# Changes to a nanobody against an Ideonella sakaiensis carrier domain

The nanobody covered a mostly helical surface of a carrier domain-containing protein from Ideonella sakaiensis, where acidic side chains surround a small patch of leucine and methionine. All structures and binding outcomes were computed, and none came from measurement.

Target sequence: METARAWLDRVAEEDFGAGLAGLPEDAKLRDHGLDSLDVLELTMAVEDAFGCEIDDAEVGDIDNVTVGRMLDLLERHAGLRRA

Starting nanobody: QVQLVESGGGPVEAGGSLRLSCAASGRTSSVTFLAWFRQAPGKEREFLSVLIGRGDYISIADSVKGRFTMSRDPAKITVYLQMNGLKPEDTAVYYCAASSSRRLHLFSSPEIYDDWGQGTQVTVSS

The two are predicted to dock like this:
């Protein structure tokens, strides 16, 4: 079973061409190759992969979503260990 | 299936303003985004603006940015297109369209829209 970090790094790379590996949790996704629509698509990818619904309030401002926020969502909704 | 009804079109003098409305009904819970397009006679449909329901994301086409704005009624599946500084070149049939596509970067492509309104005519006189 993948950790949340491994899942995120793999999907960002494979589906979005974005390298997130090794980034600190406060790194913003938009600074690392994921525009606002990519962030929305990534949250939908989590929903599709794990059969869950993620409220907009949990995501927050899509321009300021961080690696840590995505890890929080994956832990909460997918039950994955963080790292 | 989503039913879309545009309203608010009509004749207007150059420099004037109009506000178009699009009321959505039916299976609106699956709608990912609502968009405005227009089509002048003999031309292809032109993307104008989109509202993506997730994250309240709005995008406006560069050709009308600064003159057109899009908004929604938070209590309903109703979207608006506010058109200011209208020019004769804005004369067209204006369409509201809805999509359930999850491919968000394709929002300006007419082909991903499942449902279309019948359109409302805007005619800008000089």
């Amino acid at each position: 079973m993948e950790t949340a970090r491994a899942w995120l790094d793999r999907v960002a790379e494979e589906d979005f061409g974005a390298g997130l590996a090794g980034l600190p949790e406060d790194a913003k996704l938009r600074d690392h190759g994921l525009d606002s629509l990519d962030v929305l698509e990534l949250t939908m990818a989590v929903e599709d992969a794990f059969g869950c619904e993620i409220d907009d309030a949990e995501v927050g401002d899509i321009d300021n979503v961080t690696v840590g926020r995505m890890l929080d969502l994956l832990e909460r909704h997918a039950g994955l260990r963080r790292a | 299936q989503v039913q879309l009804v545009e309203s608010g079109g009509g004749p207007v003098e150059a420099g004037g303003s109009l506000r178009l409305s699009c009321a959505a009904s039916g299976r609106t819970s699956s709608v990912t985004f609502l968009a405005w397009f227009r089509q002048a006679p003999g031309k292809e449909r032109e993307f104008l603006s989109v509202l993506i329901g997730r994250g309240d994301y709005i995008s406006i086409a560069d050709s009308v940015k600064g003159r057109f704005t899009m908004s929604r009624d938070p209590a309903k599946i109703t979207v608006y297109l506010q058109m200011n500084g209208l020019k004769p070149e804005d004369t067209a049939v204006y369409y509201c369209a809805a999509s359930s596509s999850r491919r968000l970067h394709l929002f300006s492509s007419p082909e991903i829209y499942d449902d279309w309104g019948q359109g409302t005519q805007v005619t800008v006189s000089s």

Residues are numbered sequentially along each chain, not by an antibody scheme. In the binder's CDR2 loop, Arg54 formed salt bridges with target Glu47 and Asp56, Gly55 made a backbone hydrogen bond to target Asp56, and Tyr57 lay against target Ser36 and Leu37. In CDR3, Arg102 paired with target Asp48, Leu104 sat among target Leu37, Leu40, Glu41 and Met44, His105 hydrogen-bonded to target Asp35, and Phe107 met target Leu37.

Each design was made from and compared with the incumbent, the best design up to that point.

## V31I and G53L

V31I in CDR1 and G53L in CDR2 improved predicted binding, and both were carried forward. Position 31 had no stable target contact before or after, and position 53 lost a marginal one with target Asp56. The contacts did not explain the gain.

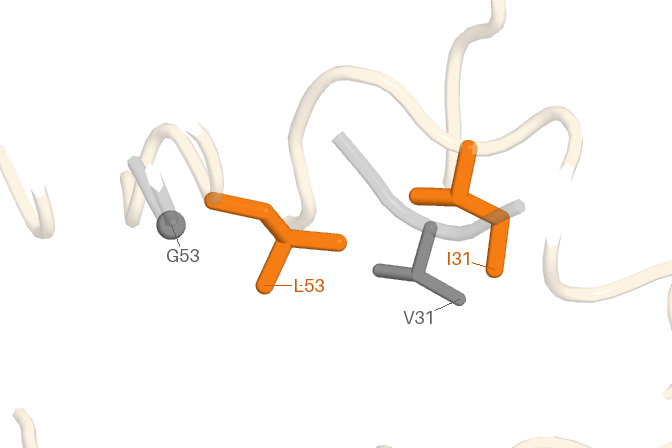
V31I and G53L, with old side chains gray and new ones orange; target residues, blue in close-ups, are too distant to appear here. Each close-up shows one of several predicted models, with close polar atoms joined by dashes; some don't hold up in repeat predictions, and the text doesn't count them.

## R54G and L104T

R54G with L104T was predicted to diminish binding greatly, and the incumbent stayed. The design could not be placed reliably on the target. Glycine cannot form the salt bridges of Arg54, and threonine offers less nonpolar surface than Leu104, so either loss could have been responsible.

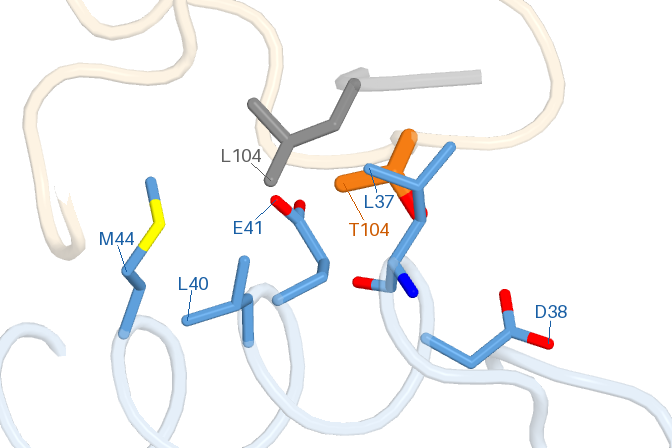
L104T beside target Leu37, Asp38, Leu40, Glu41 and Met44.

## Y57I and L104R

The design with Y57I and L104R was expected to be a much weaker binder and was dropped. Its bound arrangement was uncertain. Placing a charge against target Leu37, Leu40 and Met44 may have been costly, as may removing the binder's Tyr57 ring.

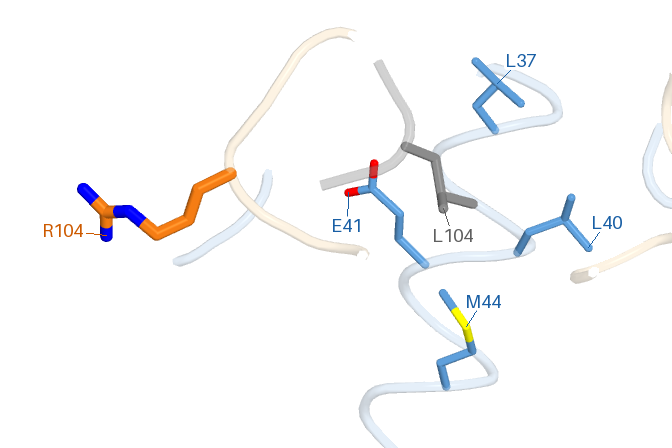
L104R, overlaid on the incumbent's pose, with target Leu37, Leu40, Glu41 and Met44.

## R54K and H105R

R54K and H105R left predicted binding essentially unchanged and were not adopted. Lys54 kept the salt bridge to target Glu47 and the hydrogen bond to the target Ile54 backbone, but exchanged the Asp56 bridge for contact with target Leu40, Thr43 and Met44. Arg105 replaced histidine's side-chain hydrogen bonds with salt bridges to target Asp35 and Asp38. Gains and losses may have balanced.

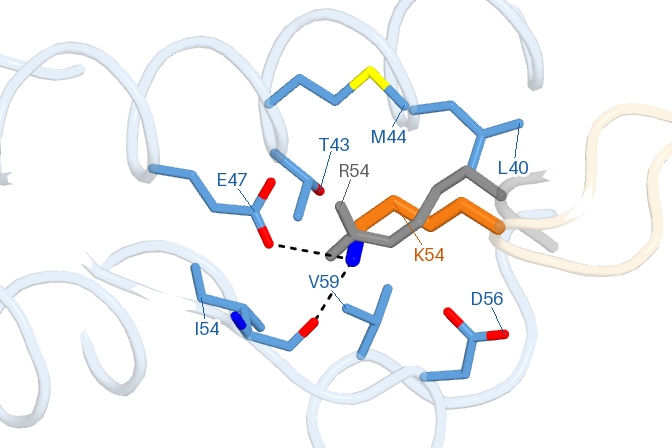
R54K near target Leu40, Thr43, Met44, Glu47, Ile54 and Asp56.

## T32I and R102K

T32I and R102K were predicted to boost binding, and this design became the incumbent. Like arginine, Lys102 rested against target Met44 and paired with target Asp48, a site suited to an aliphatic stem with a positive tip. Neither residue at CDR1 position 32 engaged the target consistently, leaving the improvement unexplained.

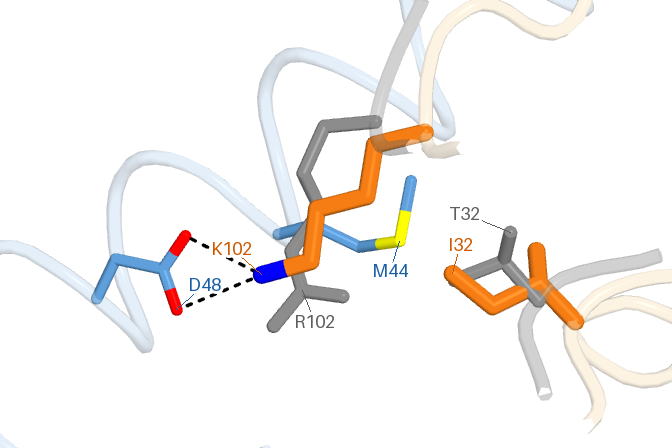
R102K and T32I with target Met44 and Asp48.

## K102H and L104W

Predicted binding was greatly reduced by K102H with L104W, and neither was kept. No dependable complex emerged. Mostly neutral histidine would be a poorer partner for target Asp48, and tryptophan may have been too large for the site that binder Leu104 had filled.

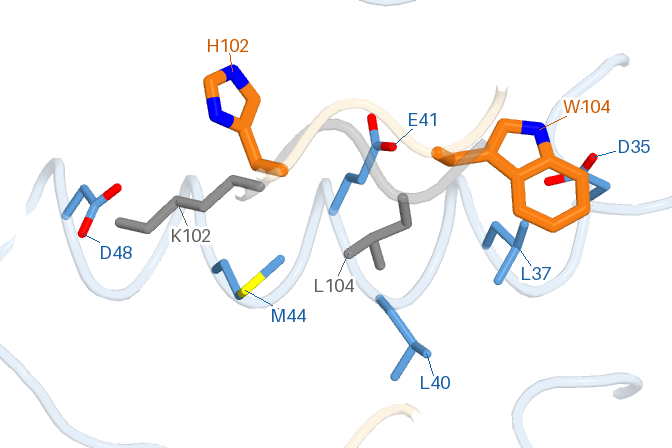
K102H and L104W, overlaid on the incumbent's pose, near target Leu37, Leu40, Glu41, Met44 and Asp48.

## G55H and Y57S

G55H and Y57S gave a much weaker expected binder, which was set aside. Its position on the target was unresolved. A side chain at binder position 55 could have disturbed the backbone bond to target Asp56, while serine probably could not cover target Ser36 and Leu37 as tyrosine had.

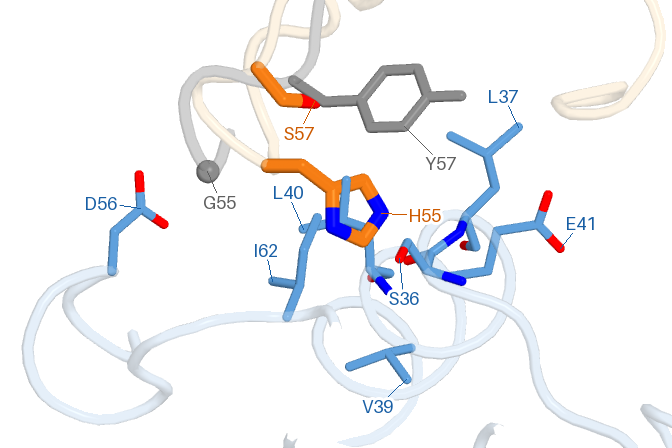
G55H and Y57S, overlaid on the incumbent's pose, near target Ser36, Leu37, Leu40 and Asp56.

## R54K and D56G

With R54K and D56G, predicted binding was about the same, so the incumbent stood. Lys54 again held target Glu47 and the Ile54 backbone, losing the bridge to target Asp56 while gaining contact with target Thr43 and Met44. The binder's own Asp56 had lacked a stable contact, and its replacement only grazed the target. Lysine thus appeared tolerable at position 54.

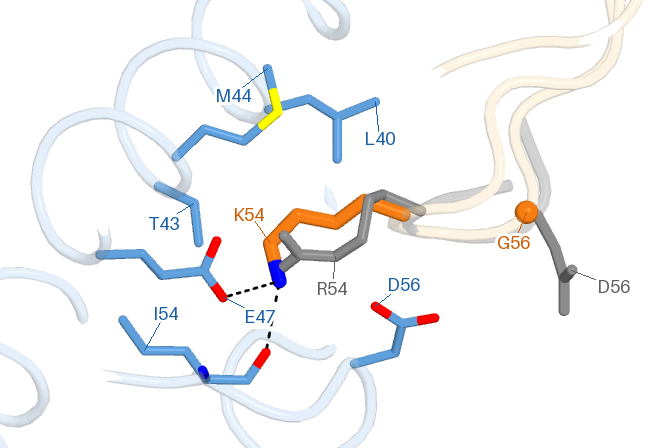
R54K and D56G with target Thr43, Met44, Glu47, Ile54 and Asp56.

## F33M and S108E

The design with F33M in CDR1 and S108E in CDR3 was expected to be a stronger binder and replaced the incumbent. Neither position made lasting target contact before or after. An effect on loop shape was possible, but the contacts offered no explanation.

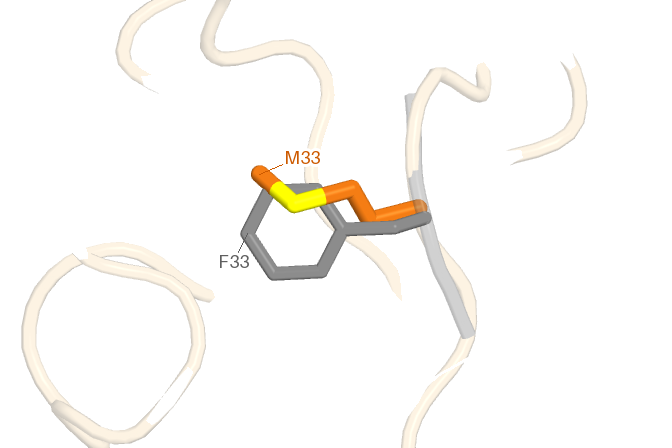
F33M, with no target residue near enough to be drawn.

## G55Y and Y57E

G55Y with Y57E sharply reduced predicted binding and was discarded. Tyr55 lay against target Leu40 and Asp56 but lacked glycine's backbone hydrogen bond. Glu57 left target Ser36 and Leu37 and only brushed target Leu40 and Ile62. The new ring apparently did not make up for these losses.

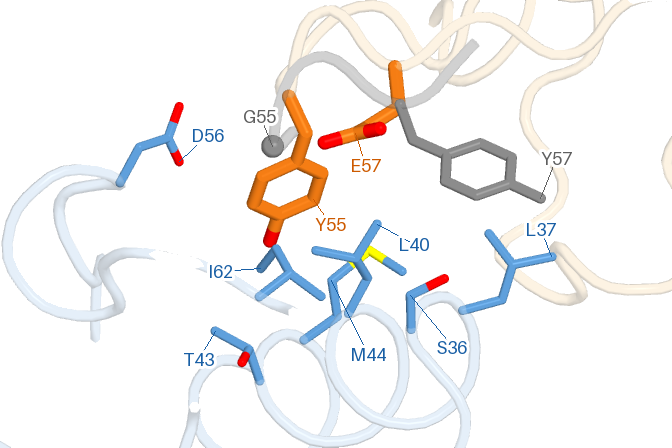
G55Y and Y57E among target Ser36, Leu37, Leu40, Asp56 and Ile62.

## K102T and H105Y

K102T and H105Y were predicted to diminish binding severely and were not retained. Thr102 still met target Met44 but had no salt bridge to target Asp48. Tyr105 lost the hydrogen bonds to target Asp35 and Glu41, keeping only faint contacts. CDR3 had given up polar links on both sides of Leu104, which probably accounted for the decline.

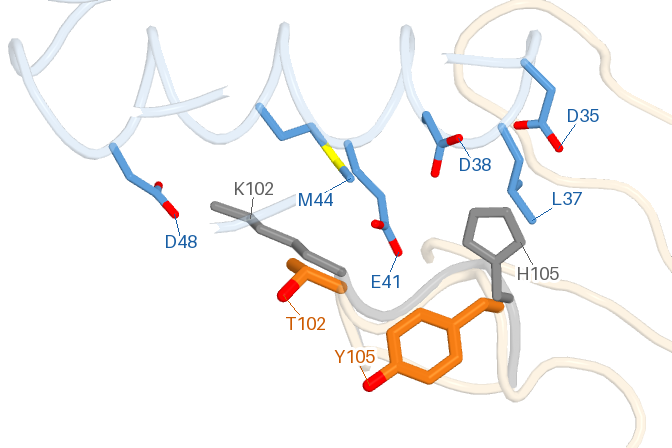
K102T and H105Y with target Asp35, Leu37, Asp38, Glu41, Met44 and Asp48.

## G55N and Y57H

Predicted binding fell steeply with G55N and Y57H, leaving the incumbent in place. Asn55 lost the backbone bond to target Asp56, and His57 kept target Leu37 but not Ser36. Although contacts formed elsewhere, binder His105 lost interactions with target Asp35, Leu37 and Asp38, suggesting that the disturbance reached CDR3.

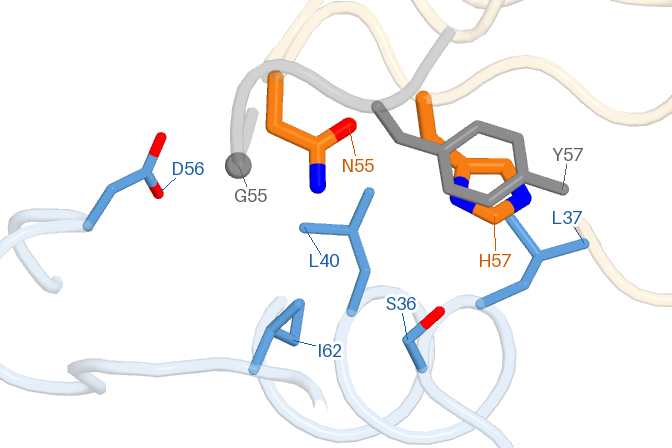
G55N and Y57H near target Ser36, Leu37, Leu40, Asp56 and Ile62.

## I32V and Y57D

I32V with Y57D was expected to make a far weaker binder and was rejected. Val32 lost only a slight contact with target Met44, while Asp57 scarcely reached target Ser36 and Leu37. Replacing a ring with a short acid near an acidic surface seemed the likelier cause, though it was not tested alone.

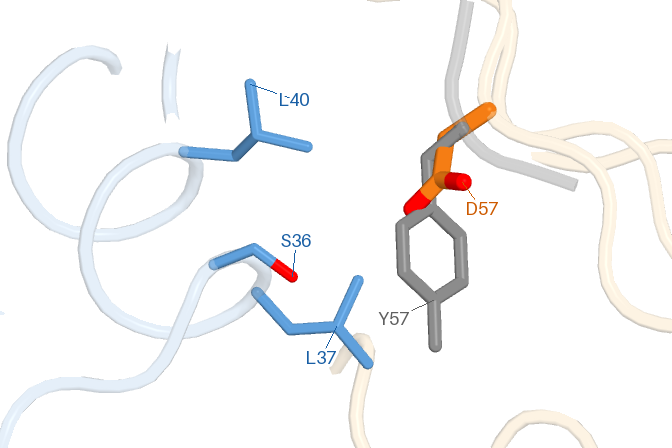
Y57D beside target Ser36, Leu37 and Leu40.

## Y57E and R103G

Y57E and R103G greatly reduced predicted binding, and neither was carried forward. Glu57 met target Leu40 in place of Ser36 and Leu37, while position 103 remained in marginal contact with target Glu41. Besides removing the ring, the pair made the binder more negative, which probably suited this target poorly.

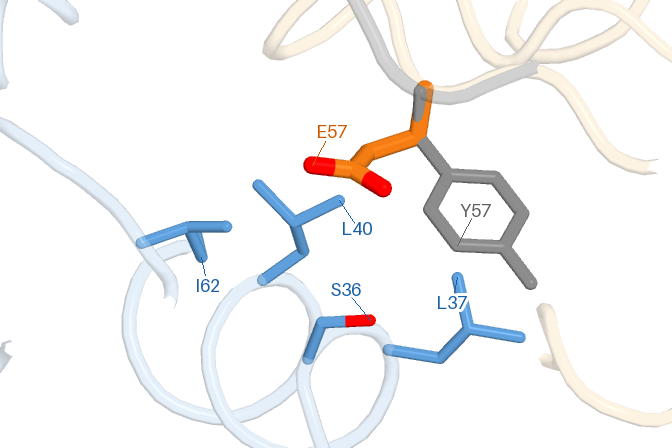
Y57E with target Ser36, Leu37, Leu40 and Ile62.

## R54Y and K102E

The design with R54Y and K102E was expected to be a weaker binder and was not kept. Tyr54 lost both salt bridges but preserved the bond to the target Ile54 backbone and lay across target Leu40, Thr43, Met44 and Asp56. Glu102 kept target Met44 but brought a like charge near target Asp48. The nonpolar contacts may have cushioned the loss of charge pairing.

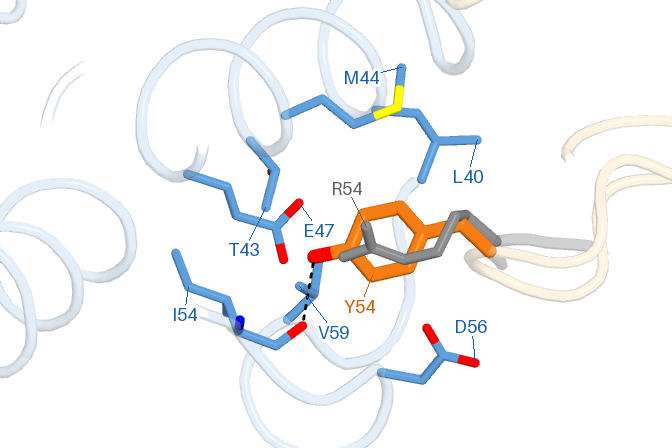
R54Y among target Leu40, Thr43, Met44, Glu47, Ile54 and Asp56.

## G55P and L104I

G55P and L104I were predicted to diminish binding greatly, and the incumbent remained. No reliable binding geometry was found. Proline restricts the backbone and lacks an amide hydrogen, and isoleucine branches closer to the backbone than leucine, so either could have spoiled the fit.

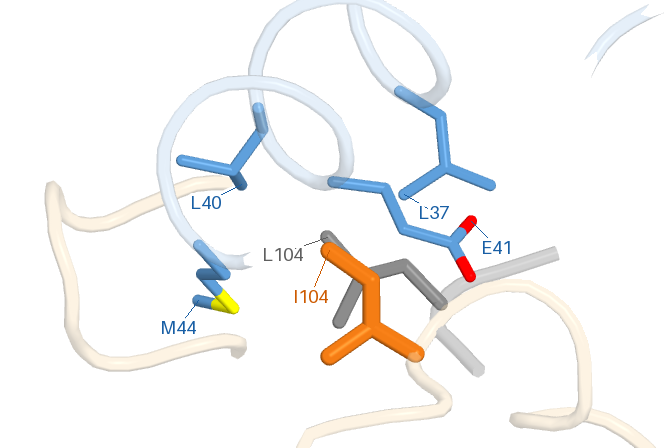
L104I beside target Leu37, Leu40, Glu41 and Met44.

## L53V and L104F

Predicted binding was much reduced with L53V and L104F, and both were dropped. Val53 lost only a glancing contact with target Asp56. Phe104 met the same target residues as leucine but lost the backbone hydrogen bond to target Glu41, perhaps because the larger ring displaced the loop.

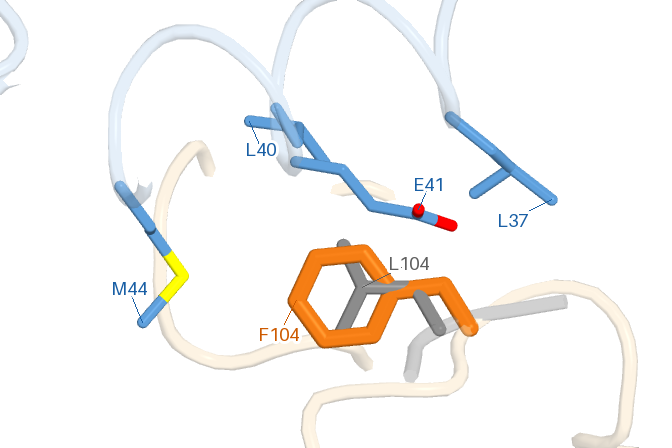
L104F beside target Leu37, Leu40, Glu41 and Met44.

## The design with V31I, T32I, F33M, G53L, R102K and S108E

The best design overall combined these changes and was expected to be a much stronger binder than the starting nanobody. Its interface was modelled with moderate confidence.

Final sequence: QVQLVESGGGPVEAGGSLRLSCAASGRTSSIIMLAWFRQAPGKEREFLSVLILRGDYISIADSVKGRFTMSRDPAKITVYLQMNGLKPEDTAVYYCAASSSKRLHLFESPEIYDDWGQGTQVTVSS

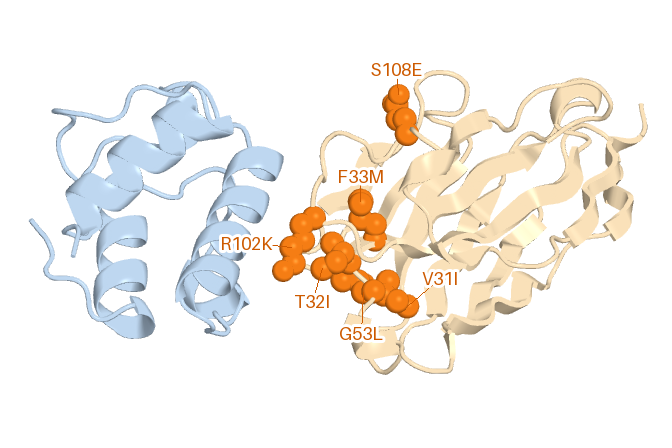
The final complex, with the target pale blue, the binder pale orange and side chains that differ from the start as orange spheres.

## What the predictions favored

The predictions favored a nonpolar center flanked by partners for the target's acids. In CDR3, this meant leucine at 104 against target Leu37, Leu40 and Met44, with its backbone bonded to target Glu41, and a long, positive side chain at 102 for target Met44 and Asp48. Position 105 suited a hydrogen-bond donor for target Asp35, either histidine or apparently arginine. Binder Phe107 also covered target Leu37 but was never varied.

In CDR2, the favored residues were arginine or lysine at 54 for target Glu47, glycine at 55 for the backbone bond to target Asp56, and tyrosine at 57 over target Ser36 and Leu37. The improved designs preserved this pattern and changed mostly residues with little or no target contact.

Every design that replaced binder Gly55, Tyr57 or Leu104 had greatly reduced predicted binding, although the changes came in pairs and none was isolated. The predictions therefore argued against altering those residues, removing positive charge at 54 or 102, or placing acidic side chains against this acidic surface.